# Nanobody mutations at a helical surface of a UxaA family hydrolase

The nanobody covered a mostly helical surface of a bacterial UxaA family hydrolase. Charged residues and a methionine lay toward one end, a glutamine in the middle, and a patch of phenylalanine and alanine toward the other end. All structures and binding outcomes described here were computed predictions, not measurements.

Target sequence: MNDLITSKNNSLGSGYLRADGRKGIRNIVLIVYLVECARHVAQKIALQFDEQQVQMIGFSGCYPNSYAERMMHSLCTQPNVGAVLLVSLGCESFNGSSLLKHVEASNRPVKLVGIQQTGGTKMAIEEGKQFITFALAQLDQVP

Starting nanobody sequence: QVQLQESGGGLVQPGGSLRLSCAASGTISSRYTYGWYRQAPGKERELVASIHPGDYTNYAESVEGRFTISRDNVKNTLYLQMNSLKPEDTAMYYCRDQDSQSWGQGTQVTVSS

Residues were numbered sequentially along each chain, not by an antibody scheme. In the starting complex, binder framework residues Y37, R45 and L47 covered target M123, E126, E127 and Q130. From CDR2, S50, H52, P53, Y56 and N58 met the target helix between Q130 and A137. From CDR3, R96, Q98 and Q101 reached target E127, K111 and Q117. Each mutant was built on and compared with the baseline, the best design up to that point.

(1) Carrying Y56K/Q98Y/Q101N, the binder was predicted to bind far worse than the starting baseline. Binder Y56 had rested on target T133, F134 and A137, Q98 had hydrogen-bonded to target K111, and Q101 had lain against target Q117. The mutant could not be placed reliably on the target, so its contacts were unknown and no single mutation could be blamed.

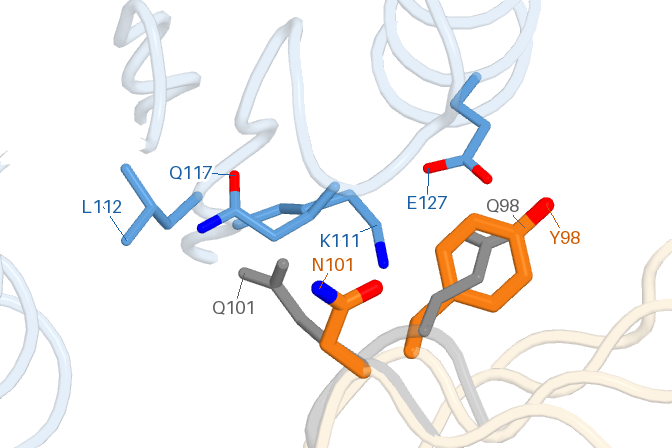
Q98Y/Q101N is overlaid on the baseline pose near target K111, Q117 and E127, with old side chains in gray, new ones in orange and target residues in blue. Throughout, dashed lines are the polar contacts of just the one model drawn; only those that persist from model to model count as bonds in the text.

(2) For the H52K/R96K/Q101F mutant, predicted affinity fell steeply relative to the baseline. Binder H52 had contacted target Q130 and F134, R96 had formed a salt bridge with target E127, and Q101 had met target Q117. Lysine preserved the charge at position 96, but no dependable complex emerged to show whether the bridge survived.

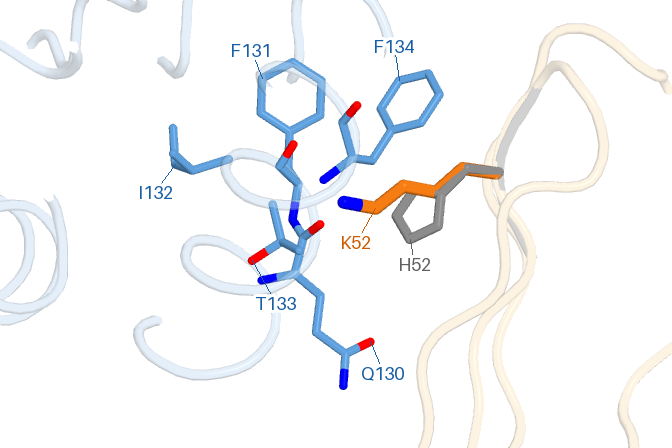
H52K is shown on the baseline pose beside target Q130, F131 and F134.

(3) For modelled binding, S50D/N58L/Q98L was strongly detrimental. All three original side chains had made hydrogen bonds: S50 to target Q130, N58 to that residue's backbone, and Q98 to target K111. Leucine side chains cannot form such bonds, which may have contributed, although the mutant's placement was too uncertain to tell.

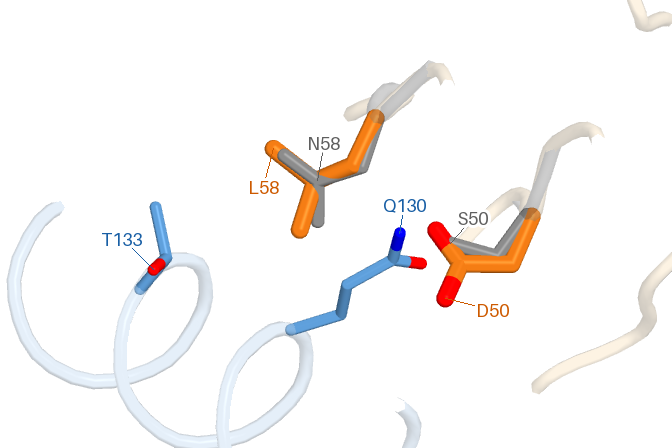
S50D/N58L is overlaid on the baseline pose near target Q130 and T133.

(4) Binding after N58V was predicted to be stronger. Valine gave up the hydrogen bond to the backbone of target Q130 but stayed against that residue and also reached T133. Nearby, binder S50 gained a backbone hydrogen bond with Q130, while binder H52 lost contact with it. A compact nonpolar side chain seemed to fit this part of the helix better than the amide. N58V was carried forward.

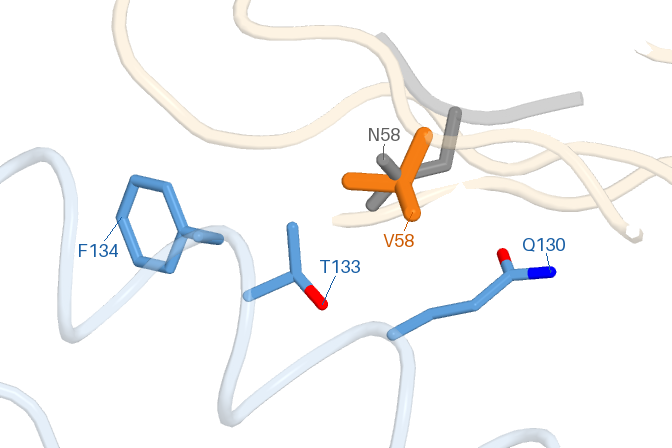
N58V is shown with target Q130, T133 and F134.

(5) In the model, Y56P/R96S/Q101E appeared to leave the binder much worse at binding the target. In the baseline, Y56 had covered target F134 and A137, R96 had bonded to target E127 and the Q117 backbone, and Q101 had only grazed Q117. No reliable pose was obtained. Removal of the aromatic ring and loss of the positive charge were both plausible causes.

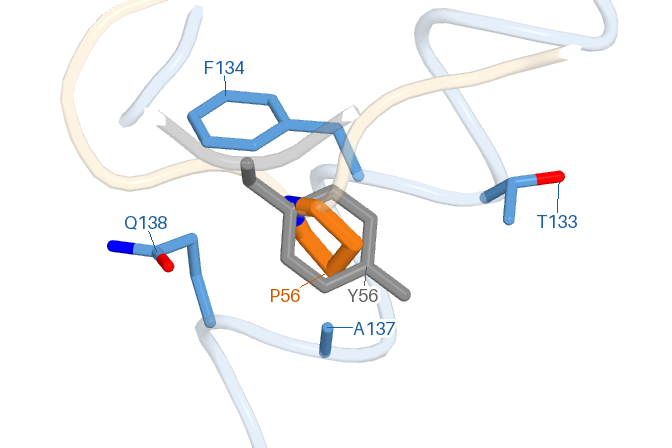
Y56P is shown on the baseline pose near target T133, F134 and A137.

(6) The Y56E mutant showed greatly reduced predicted binding. Glutamate kept the contact with target F134 but not the one with A137, and a new salt bridge between binder E44 and target K122 did not compensate. This single mutation suggested that the nonpolar patch was better covered by a broad ring than by a carboxylate, which is costly to remove from water.

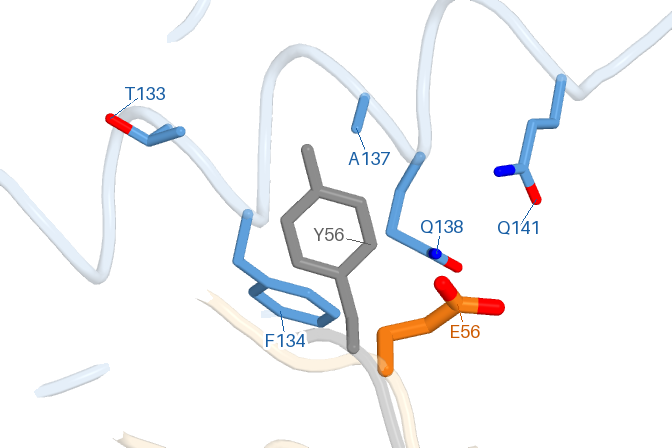
Y56E is shown with target T133, F134, A137 and Q138.

(7) Carrying H52F, the binder was predicted to bind better than the baseline. Histidine had contacted only target F134, whereas phenylalanine lay against Q130, F131 and F134, although binder P53 eased away from F134. The larger, less polar ring probably suited the two target phenylalanines. The baseline became H52F/N58V.

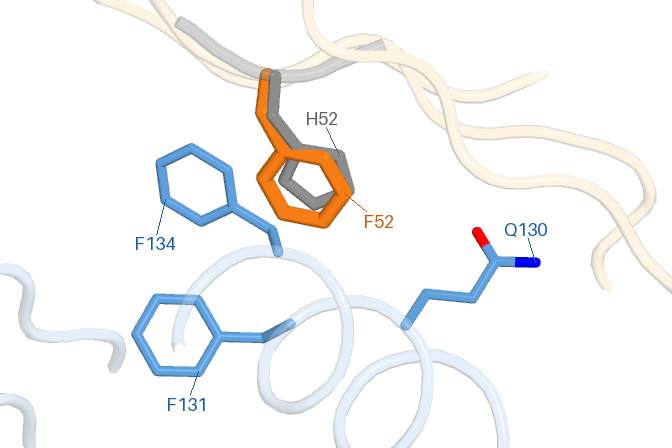
H52F is shown with target Q130, F131 and F134.

(8) For the F52Y/Y56N/V58Y mutant, computed affinity dropped far below the baseline. Binder Y52 kept the ring contacts and added a hydrogen bond to the target F131 backbone, and Y58 extended to target F134, but N56 no longer reached target A137. Backbone hydrogen bonds between binder L47 and target E126 and between binder S50 and target Q130 were among the other losses. The added contacts apparently could not offset them.

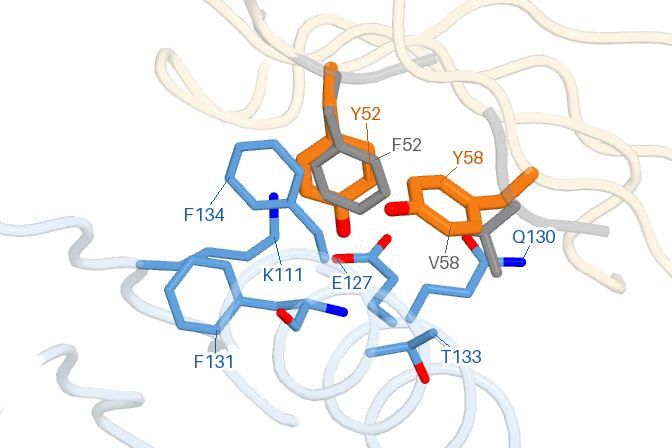
F52Y/V58Y is shown with target Q130, F131, T133 and F134.

(9) For predicted binding, V58T was highly detrimental. Threonine, close to valine in shape, still touched target Q130 and T133 and added a hydrogen bond to Q130. However, backbone-mediated bonds from binder L47 to target E126 and from binder R96 to target Q117 disappeared, as did the contact of binder Q98 with target E127. A polar group at position 58 may have shifted how the nanobody sat on the helix.

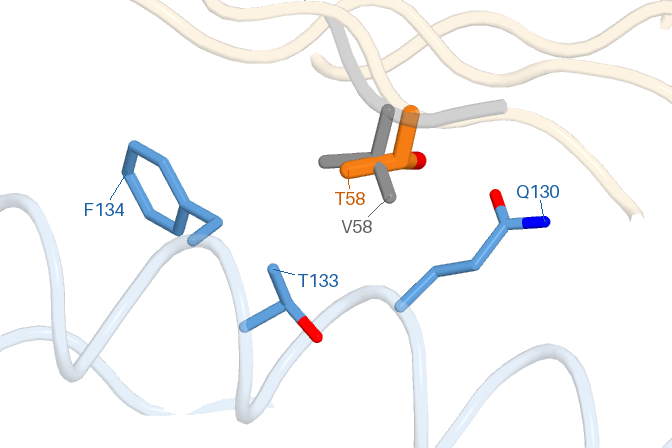
V58T is shown with target Q130, T133 and F134.

(10) Binding after S50R/F52K/Y59F was computed to be far weaker. Binder S50 had hydrogen-bonded to target Q130, F52 had covered target Q130, F131 and F134, and Y59 had been peripheral. The mutant had no trustworthy pose, but two long cationic side chains were probably a poor match for this uncharged stretch of helix.

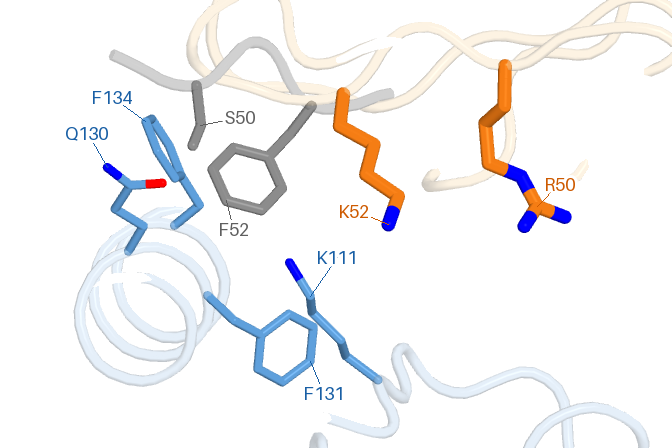
S50R/F52K is shown with target K111, Q130, F131 and F134.

(11) In the model, P53I/Y56V/Y59A appeared to leave the binder worse at binding. Binder I53 met target F134 more fully than proline had, and position 59 stayed marginal. V56 retained target F134 but lost A137, and the bond from binder L47 to target E126 was absent. Valine's shorter reach suggested that nonpolar character alone was insufficient at position 56, though this mutation was not isolated.

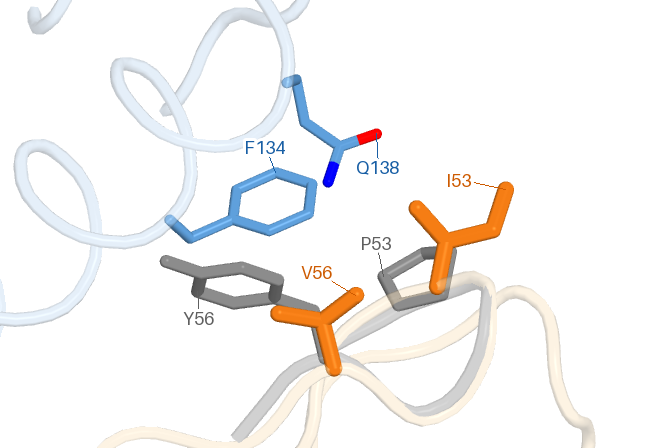
P53I/Y56V is shown near target F134 and Q138, with the baseline binder overlaid on the mutant's pose.

(12) The F52Y/V58N/Y59D mutant showed sharply reduced binding in the prediction. Binder Y52 and N58 hydrogen-bonded to the backbones of target F131 and Q130, respectively, while D59 only skimmed the surface. The bonds from binder L47 to target E126 and from binder R96 to target Q117 were lost. Reversing N58V probably accounted for part of the decline.

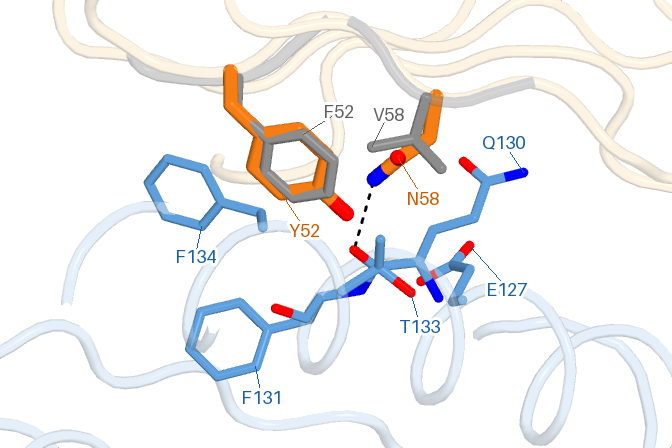
F52Y/V58N is shown with target Q130, F131, T133 and F134.

(13) Carrying S50G, the binder was expected to bind far worse than the baseline. Serine had held target Q130 through both side-chain and backbone hydrogen bonds, and with glycine no well-defined complex was found. The missing hydroxyl was a likely cause, perhaps together with greater backbone flexibility.

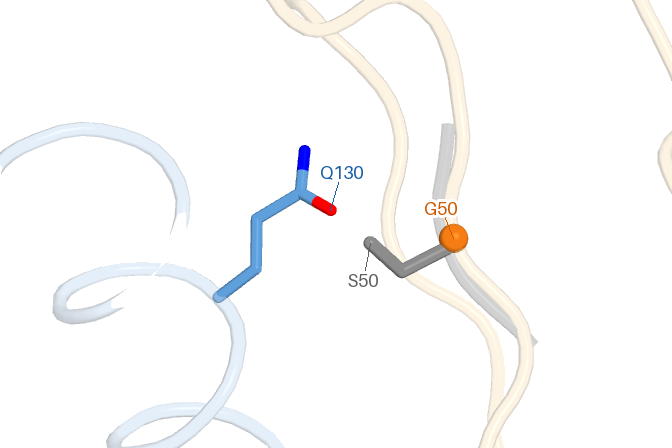
S50G is overlaid on the baseline pose beside target Q130.

(14) For the Y32N/T33V/Q101S mutant, predicted affinity rose relative to the baseline. Before and after, binder position 32 made no stable contact and position 33 only brushed target K111. S101 touched target Q117 less than glutamine had, but binder D99 and S100 gained backbone hydrogen bonds with Q117 as R96 lost its bond there. The smaller residue may have let CDR3 settle differently, although the CDR1 mutations could have acted indirectly. All three joined the baseline.

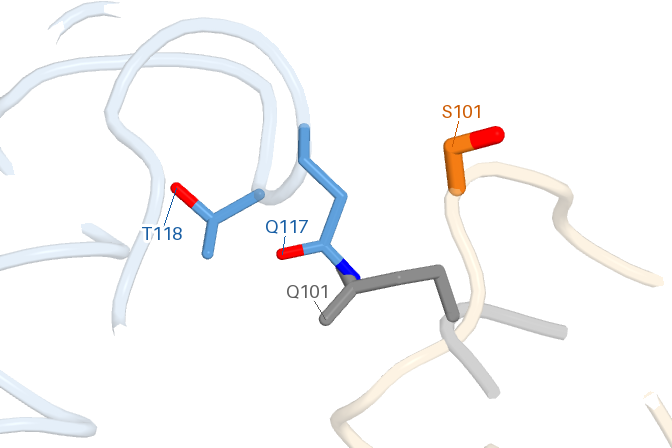
Q101S is shown with target Q117 and T118.

(15) For modelled binding, S50T/P53L/S101R was detrimental. Binder T50 preserved the hydrogen bonds with target Q130, and L53, like proline, scarcely met target F134. R101 lay against target Q117, but the backbone bonds from binder D99 to Q117 and from binder L47 to target E126 were lost. Bulk at position 101 may have disturbed the loop.

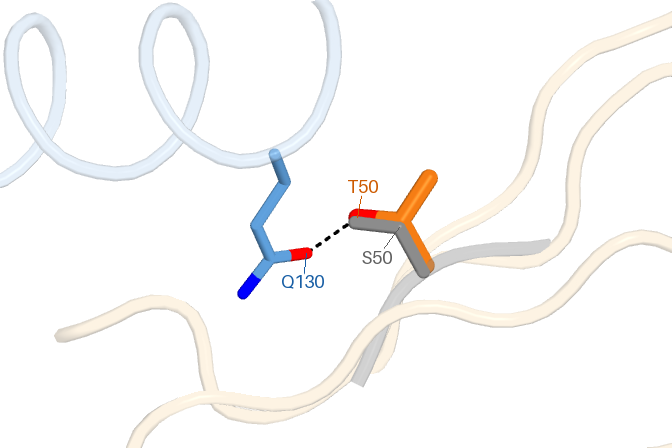
S50T is shown with target Q130.

(16) Binding after P53I/V58T/S101N was predicted to be much weaker. Binder I53 gained contact with target F134 and T58 hydrogen-bonded to target Q130, while N101 made no lasting contact. Binder L47 lost its backbone bond with target E126, and D99 and S100 lost theirs with target Q117. V58T, already unfavorable alone, was a likely contributor.

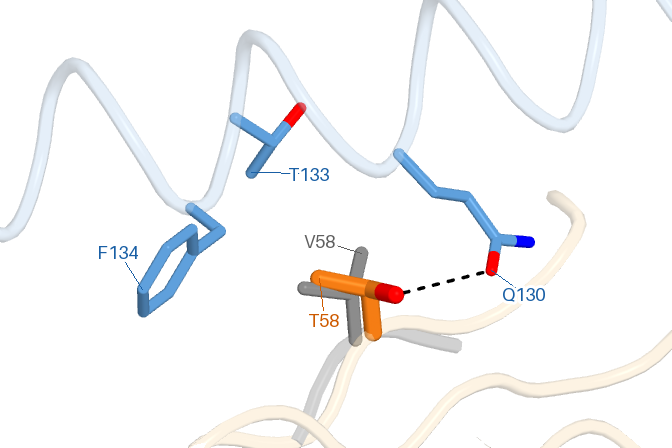
V58T is shown beside target Q130, T133 and F134.

(17) In the model, F52D/Y59W/D99S appeared to leave the binder far worse at binding. Binder F52 had rested on target Q130, F131 and F134, Y59 had grazed Q130, and D99 had made a backbone bond with target Q117. The new contacts could not be established, but replacing a ring with a charge beside two target phenylalanines was a plausible cause.

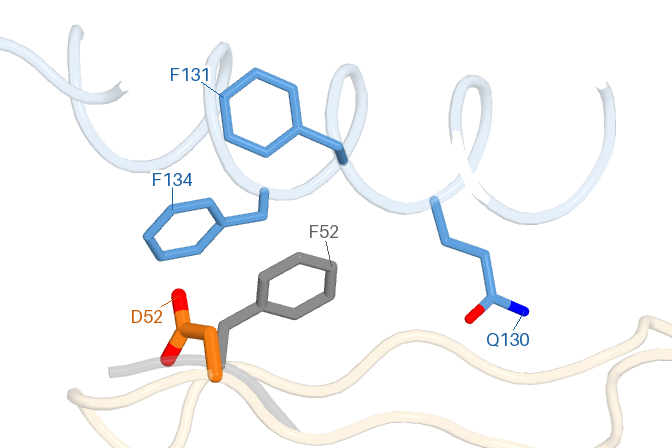
F52D is shown on the baseline pose with target Q130, F131 and F134.

(18) The Y59M mutant showed essentially unchanged predicted binding. Methionine, like tyrosine, made only glancing contact with target Q130, consistent with a position at the edge of the interface. The mutation was not retained.

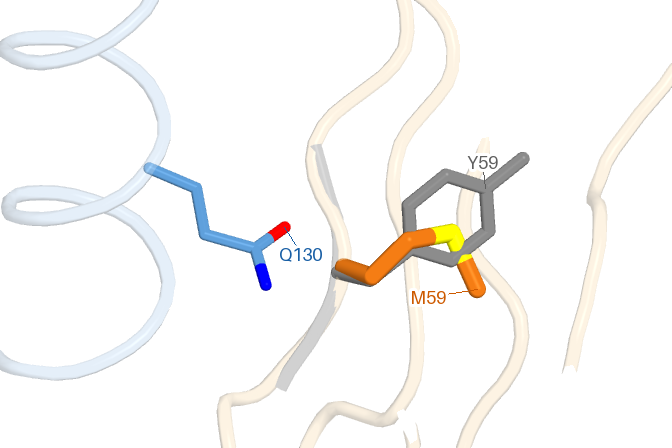
Y59M is shown with target Q130.

The best design overall was mutant 14, which carried Y32N/T33V/H52F/N58V/Q101S relative to the start. It was predicted to bind far better than the starting nanobody, and its interface was modelled with confidence.

Final nanobody sequence: QVQLQESGGGLVQPGGSLRLSCAASGTISSRNVYGWYRQAPGKERELVASIFPGDYTVYAESVEGRFTISRDNVKNTLYLQMNSLKPEDTAMYYCRDQDSSSWGQGTQVTVSS

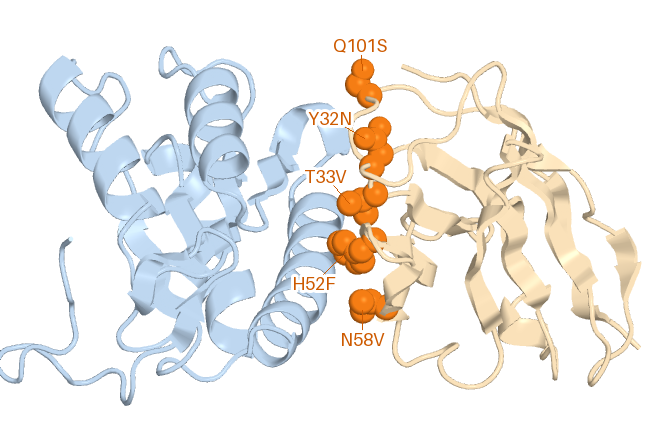
The whole final complex is shown with the target in pale blue, the binder in pale orange and the side chains that differ from the start as orange spheres.

Taken together, the predictions favored a CDR2 that hydrogen-bonded to target Q130 and covered the neighboring helix with nonpolar surface. This meant a small hydroxyl-bearing serine at binder position 50, phenylalanine at 52 against target F131 and F134, tyrosine at 56 spanning F134 and A137, and valine at 58 against Q130 and T133.

Elsewhere, the favored design paired binder R96 with target E127 and binder Q98 with target K111, and held target Q117 through backbone hydrogen bonds at binder positions 98 to 100. A small serine at 101 accompanied this arrangement, although no CDR3 mutation was tested alone. Binder framework residues Y37, E44, R45 and L47, which were never varied, covered target K122, M123, E126 and E127.

The predictions disfavored glycine at binder position 50, glutamate at 56, and threonine or asparagine at 58. Combinations that placed a charge at 50 or 52, tyrosine at 52, or a nonaromatic residue at 56 also fared poorly. At positions 52 and 58, a close nonpolar fit was favored over an additional hydrogen bond.